# A nanobody against the RCK domain of APJL_0985

The target was the C-terminal RCK domain of APJL_0985, a putative transport protein from Actinobacillus pleuropneumoniae serotype 3.

Target sequence: QEFDNNQNQQKEGLDTLNVRLTNPNLGGLKLKEIPDFESHTVIYSRLKRNDQLIVPNVDTVLNVGDVLHLVGEKATLHKMQLILGE

Starting nanobody, numbered sequentially along the chain: QVQLVESGGGLVQAGGSLRLSCVVSGSVSSIITMGWYRQAPGKQRELVAAISSRGRTNYVDSVKGRFTISKDNAKKTVYLQMNSLKPEDTADYFCNLFYFSPGPEQVWGQGTQVTVSS

Every structure and binding outcome here was predicted by computer, and none was measured.

## CDR3 and the contacts around target Asn25

In the first step, the F98W mutation seemed to help predicted binding, and this variant became the parent. In CDR3, Phe98 had lain against target Thr22, Asn23, Pro24 and Gly85. Tryptophan kept those contacts and added a hydrogen bond to the backbone of target Leu82, which a phenyl ring cannot offer. That may explain the gain, although contacts elsewhere also changed.

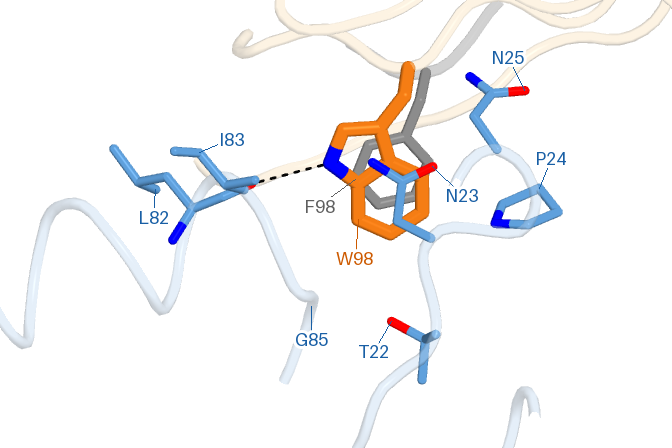
F98W near target Thr22, Asn23, Pro24 and Leu82, with the old side chain gray, the new one orange and target residues blue. In every panel, a dashed line is a polar contact in that particular model; the description keeps to bonds found in a majority of the models.

The T33S form was predicted to grip less tightly than the parent. Thr33, in CDR1, hydrogen-bonded to target Asn23 and Asn25 and packed against the latter. Serine keeps the hydroxyl, so the missing methyl may have mattered for packing or orientation, but the variant had no reliable pose in which to check.

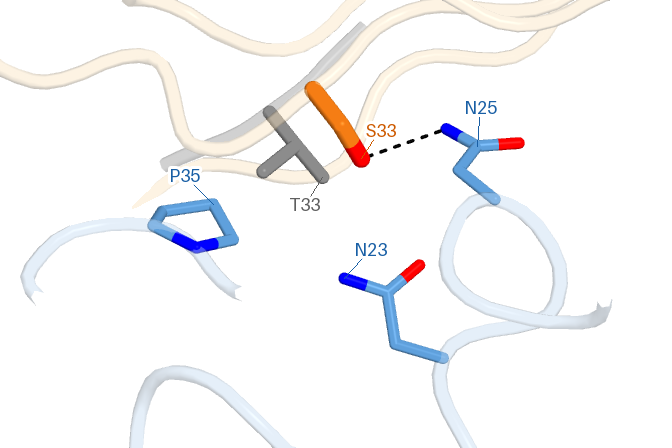
T33S beside target Asn23, Asn25 and Pro35.

The sequence containing S52W bound far more loosely in the prediction. Ser52, in CDR2, rested against target Pro35, and with tryptophan there the binder could not be placed with confidence. The large ring probably did not fit.

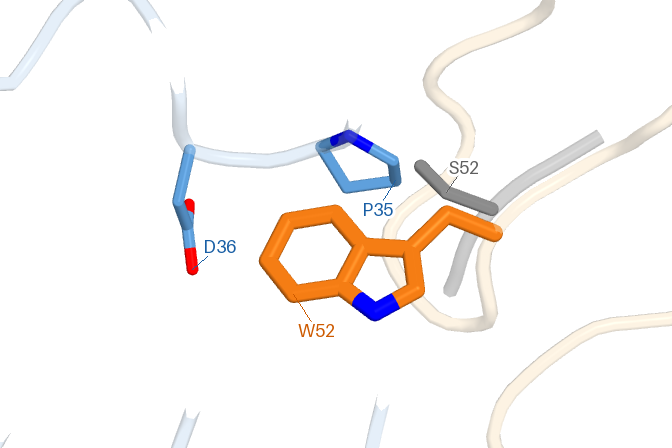
S52W beside target Pro35 and Asp36.

G35Y likely made a far poorer binder than the parent. The binder's Gly35 only grazed target Asn25, and the variant gave no trustworthy complex. I suspect the absence of a side chain was what left room for the asparagine.

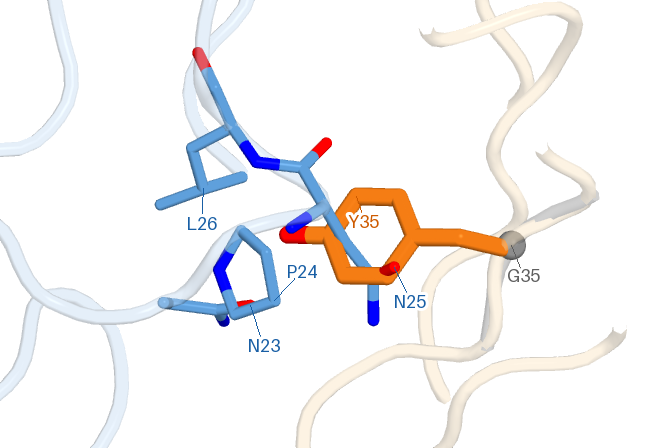
G35Y laid onto the parent's pose, near target Asn23, Pro24, Asn25 and Leu26.

## CDR2 and the neighboring loops

The R56K mutation seemed to do nothing to predicted binding, and the parent was kept. Arg56, in CDR2, packed against target Glu33 and hydrogen-bonded to the backbone of target Lys32. Lysine retained only the packing, which suggested that the hydrogen bond contributed little.

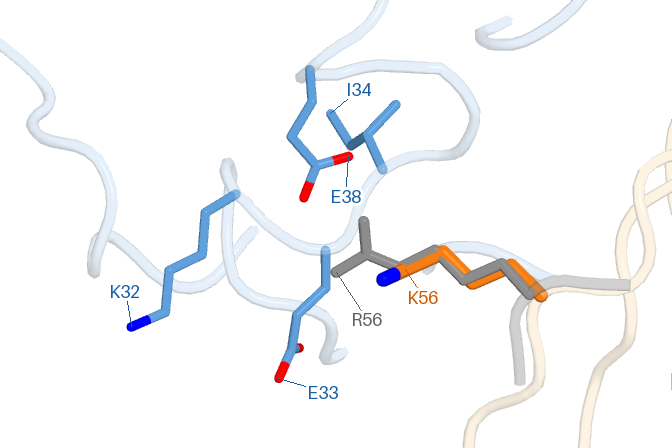
R56K beside target Lys32, Glu33 and Ile34.

The G35D/R54H/F100I form was expected to hold the target less tightly. It put a charge next to target Asn25, replaced the arginine that formed a salt bridge with target Asp36, and removed the CDR3 ring lying on target Leu82. No dependable pose emerged, and any of these could have been responsible.

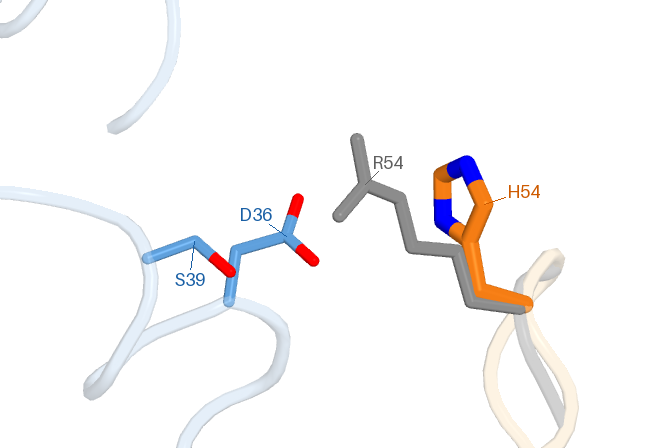
R54H laid onto the parent's pose, near target Asp36 and Ser39.

With T33N/S52D/R54N, modelled binding was far looser. The mutations altered the threonine engaging target Asn23 and Asn25, placed an acid by target Pro35 and gave up the salt bridge to target Asp36. The pose was uncertain, so repulsion between the new aspartate and Asp36 was only one possible cause.

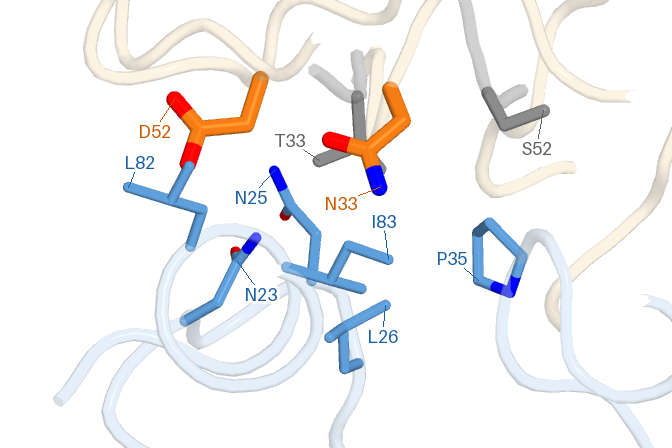
T33N and S52D near target Asn23, Asn25 and Pro35.

T33A/R56P/N58K was likely a far poorer binder, with no convincing placement on the target. Alanine lacks the hydrogen-bonding hydroxyl of Thr33, proline would constrain CDR2 where Arg56 met target Lys32 and Glu33, and lysine brought a charge to where Asn58 touched target Leu29. Their effects could not be separated.

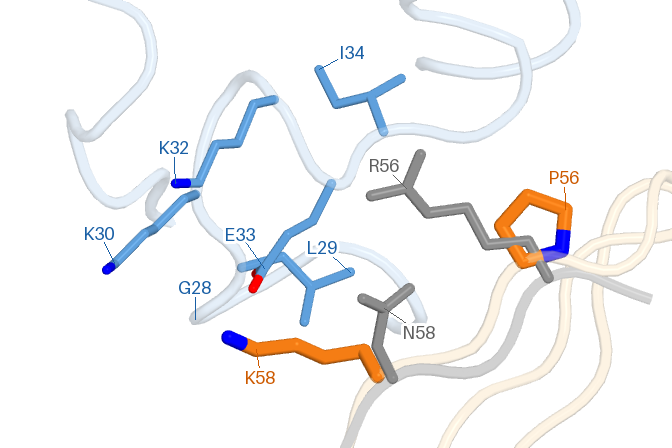
R56P and N58K laid onto the parent's pose, near target Leu29, Lys32 and Glu33.

The I32L/N96Y/P104Q mutations seemed to hurt predicted binding badly. In the parent, Ile32 of CDR1 packed on target Leu82 and Ile83, while in CDR3 Asn96 hydrogen-bonded to target Asn25 and Pro104 brushed Leu82. A tyrosine crowding Asn25 is a plausible explanation, though it was not tested alone and the pose was unresolved.

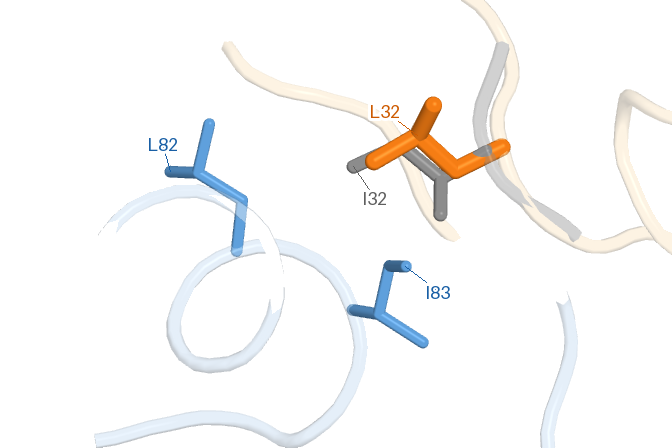
I32L laid onto the parent's pose, beside target Leu82 and Ile83.

The I32K/R54K/R56K form gripped less tightly in the model, and the binder shifted. Lysine at 54 preserved the salt bridge to target Asp36, but those at 32 and 56 made no lasting contact. Since R56K alone had been neutral, I would suspect the lost hydrophobic packing of Ile32 on target Leu82 and Ile83.

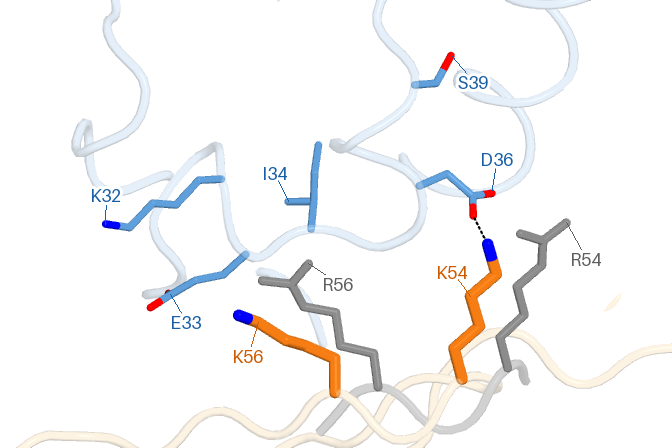
R54K and R56K near target Lys32, Glu33 and Asp36.

## The seating of the binder against target Leu29 to Asp36

The sequence containing N58G was predicted to bind far more tightly and became the parent. Asn58, in CDR2, had packed against target Leu29, whereas glycine only skimmed Leu29, Glu33 and Pro35. The binder shifted, bringing framework Tyr37 against target Asn25 and framework Leu47 against Asn25 and Leu26. Arg56 left target Lys32 and Glu33 for Pro35 and Asp36, and Ser52 now hydrogen-bonded to Asp36. The asparagine had apparently been obstructing a better fit.

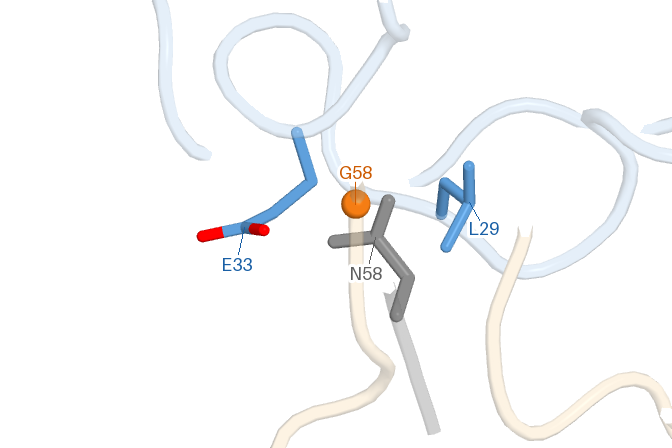
N58G beside target Leu29 and Glu33.

G35D was likely a far poorer binder than this parent. Where glycine had sat near target Asn25, aspartate formed a salt bridge with target Lys79, but in a different pose altogether. As with tyrosine, the original arrangement seemed to have no room for the side chain.

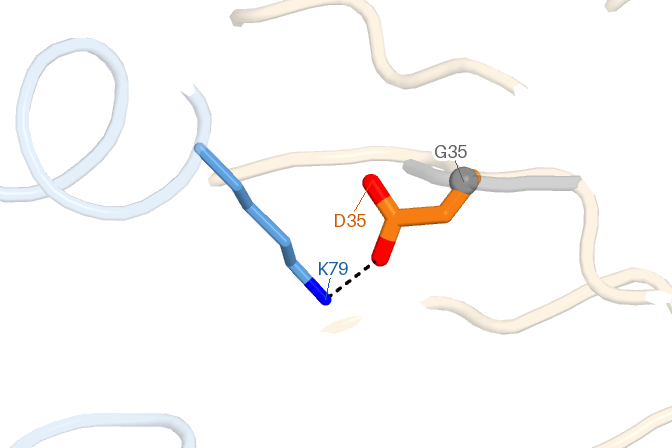
G35D near target Lys79, with the parent laid onto the variant's pose.

The S52R mutation seemed to do great harm to predicted affinity. Arginine replaced the serine's hydrogen bond to target Asp36 with a salt bridge and packed on Pro35 and Asp36. However, it also approached the like charge of target Lys79, and the binder's Arg56 lost its packing on Asp36. Together with S52W, this pointed to a site that suits a small residue.

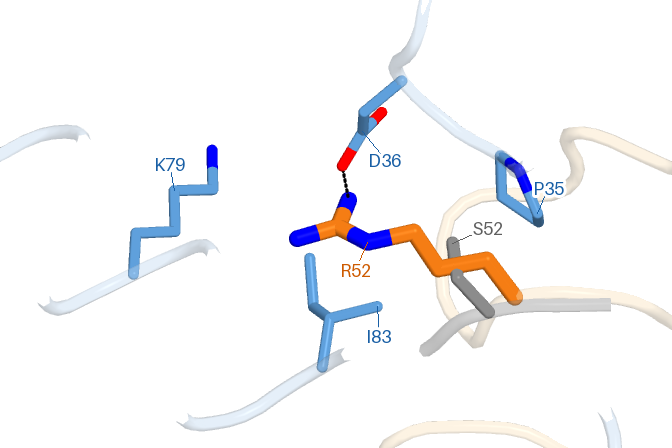
S52R among target Pro35, Asp36, Lys79 and Ile83.

The R54S/R56S/W98F form was predicted to grip more tightly and was carried forward. Ser54 exchanged the arginine's salt bridge with target Asp36 for a hydrogen bond. Ser56 kept the packing on target Pro35 and Asp36 and added a hydrogen bond to the Asp36 backbone. The restored Phe98 lay on target Asn23, Pro24 and Gly85, no longer touching Thr22. No single mutation could be credited, though tryptophan had already lost its bond to target Leu82 in the shifted pose, which may have made it dispensable.

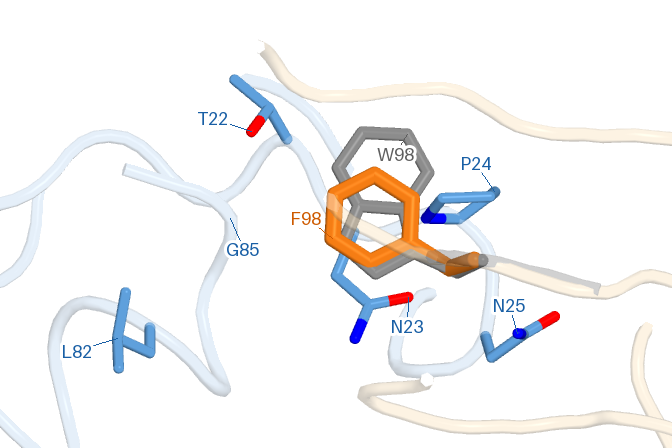
W98F near target Thr22, Asn23, Pro24 and Gly85.

## The CDR1 and CDR2 face

With T33Q, the computed binding was far looser than the parent's, and no credible pose was found. Glutamine can make hydrogen bonds, but its longer chain probably could not reproduce those of Thr33 to target Asn23 and Asn25. As serine had also fared poorly, threonine's particular shape seemed to matter.

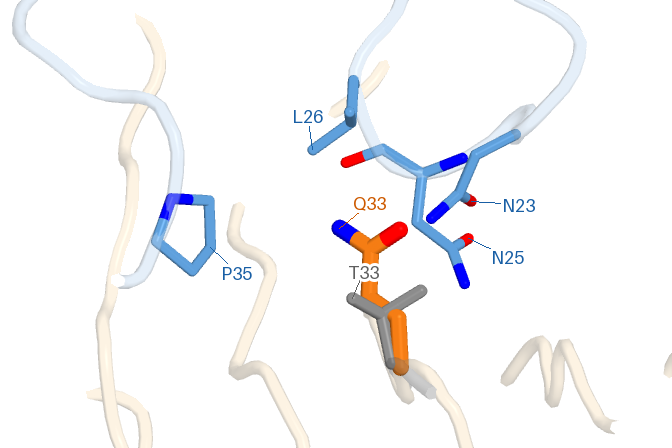
T33Q laid onto the parent's pose, near target Asn23, Asn25 and Leu26.

G58N likely gave a far poorer binder. The returning asparagine packed on target Leu29 and Glu33 and hydrogen-bonded to the Glu33 backbone, more contact than glycine had made. Yet the binder's Ser56 lost its hold on target Asp36, its Tyr59 lost a backbone hydrogen bond to Glu33, and its Asp61 came close to that same acid. A local gain apparently cost the neighbors their fit.

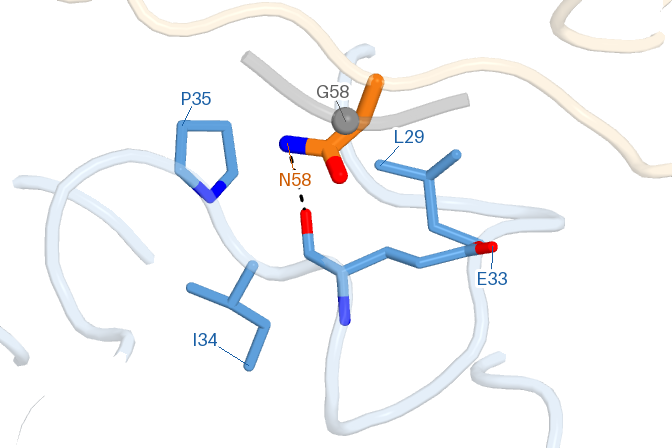
G58N beside target Leu29, Glu33, Ile34 and Pro35.

The I32K/G58H/F100N mutations seemed to weaken predicted binding greatly, and the binder adopted a different pose. Ile32 and Phe100 had covered target Ile83 and Leu82, but their replacements met target Thr41 and Glu38, while His58 lay on target Leu14, Thr16 and Val71. Losing hydrophobic contacts and filling the space at 58 could each have disfavored the original site.

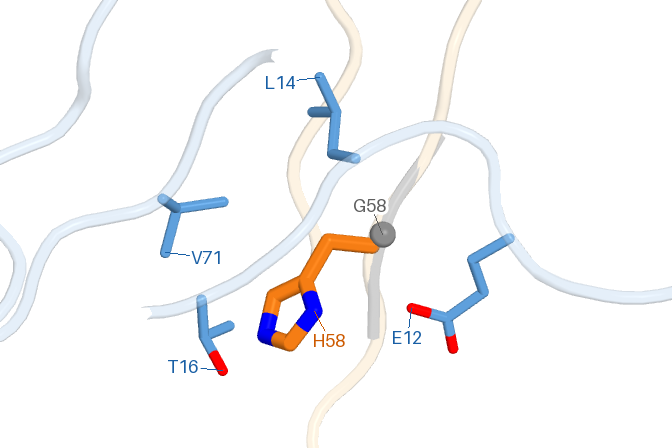
G58H near target Leu14, Thr16 and Val71, with the parent laid onto the variant's pose.

The S52H/S54N/G58Y form was expected to grip far less tightly. Asn54 kept a hydrogen bond to target Asp36, but His52 lost its own and packed on target Pro35. Tyr58 lay against target Leu29 and Glu33, while framework Leu47 came away from target Leu26 and Leu29. This again suggested that bulk in CDR2 spoiled the seating, without showing which mutation mattered most.

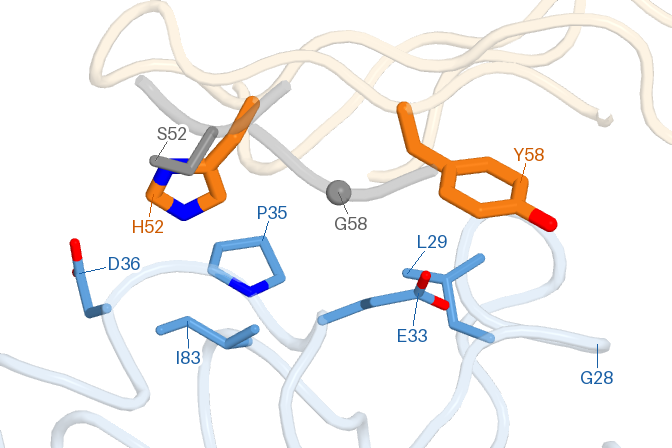
G58Y and S52H near target Leu29, Glu33, Pro35 and Asp36.

## CDR3 around target Pro24

The sequence containing F98Y/P102D/Q106N bound with about unchanged predicted tightness and was not adopted. Tyr98 still covered target Asn23 and Pro24, though not Gly85, and Asn106 packed on Pro24 as glutamine had. Neither proline nor aspartate at 102 made a persistent contact, so the interface was largely preserved.

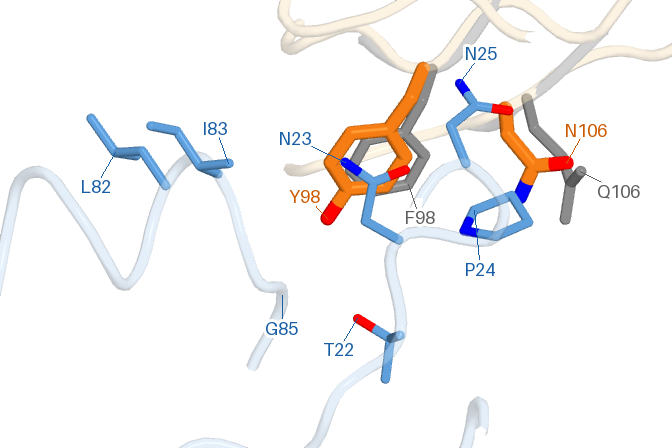
F98Y and Q106N near target Asn23, Pro24 and Gly85.

## What the target wants

The best design was the parent from step 14, which differed from the start by R54S/R56S/N58G. It had a confidently modelled interface and was predicted to bind far better than the starting nanobody.

Its sequence: QVQLVESGGGLVQAGGSLRLSCVVSGSVSSIITMGWYRQAPGKQRELVAAISSSGSTGYVDSVKGRFTISKDNAKKTVYLQMNSLKPEDTADYFCNLFYFSPGPEQVWGQGTQVTVSS

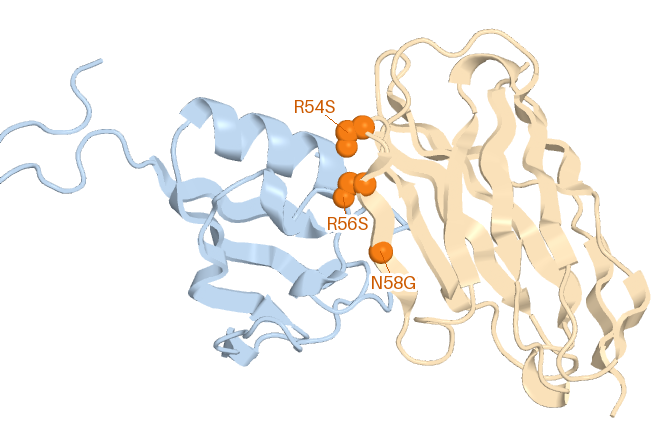
The whole final complex, with the target pale blue, the binder pale orange and the side chains that differ from the start as orange spheres.

The predictions favored a close polar fit around target Asn25, with hydrogen bonds from the binder's Thr33, Tyr37 and Asn96, packing from its Leu47 and Ala50, and space left by its Gly35. Beside this, they favored an aromatic residue at 98 over target Pro24. The best design also kept hydrophobic Ile32 and Phe100 on target Ile83 and Leu82, although neither was mutated alone.

In CDR2 the predictions favored small residues: glycine at 58 above all, and serines at 52, 54 and 56 hydrogen-bonding to target Asp36. In that arrangement, framework Asp61 and Lys64 formed salt bridges with target Lys30 and Glu33, respectively. The changes to avoid, on this computed evidence, were replacing Thr33, adding a side chain at 35 or 58, and putting bulk at 52, even when the new residue offered an attractive contact of its own.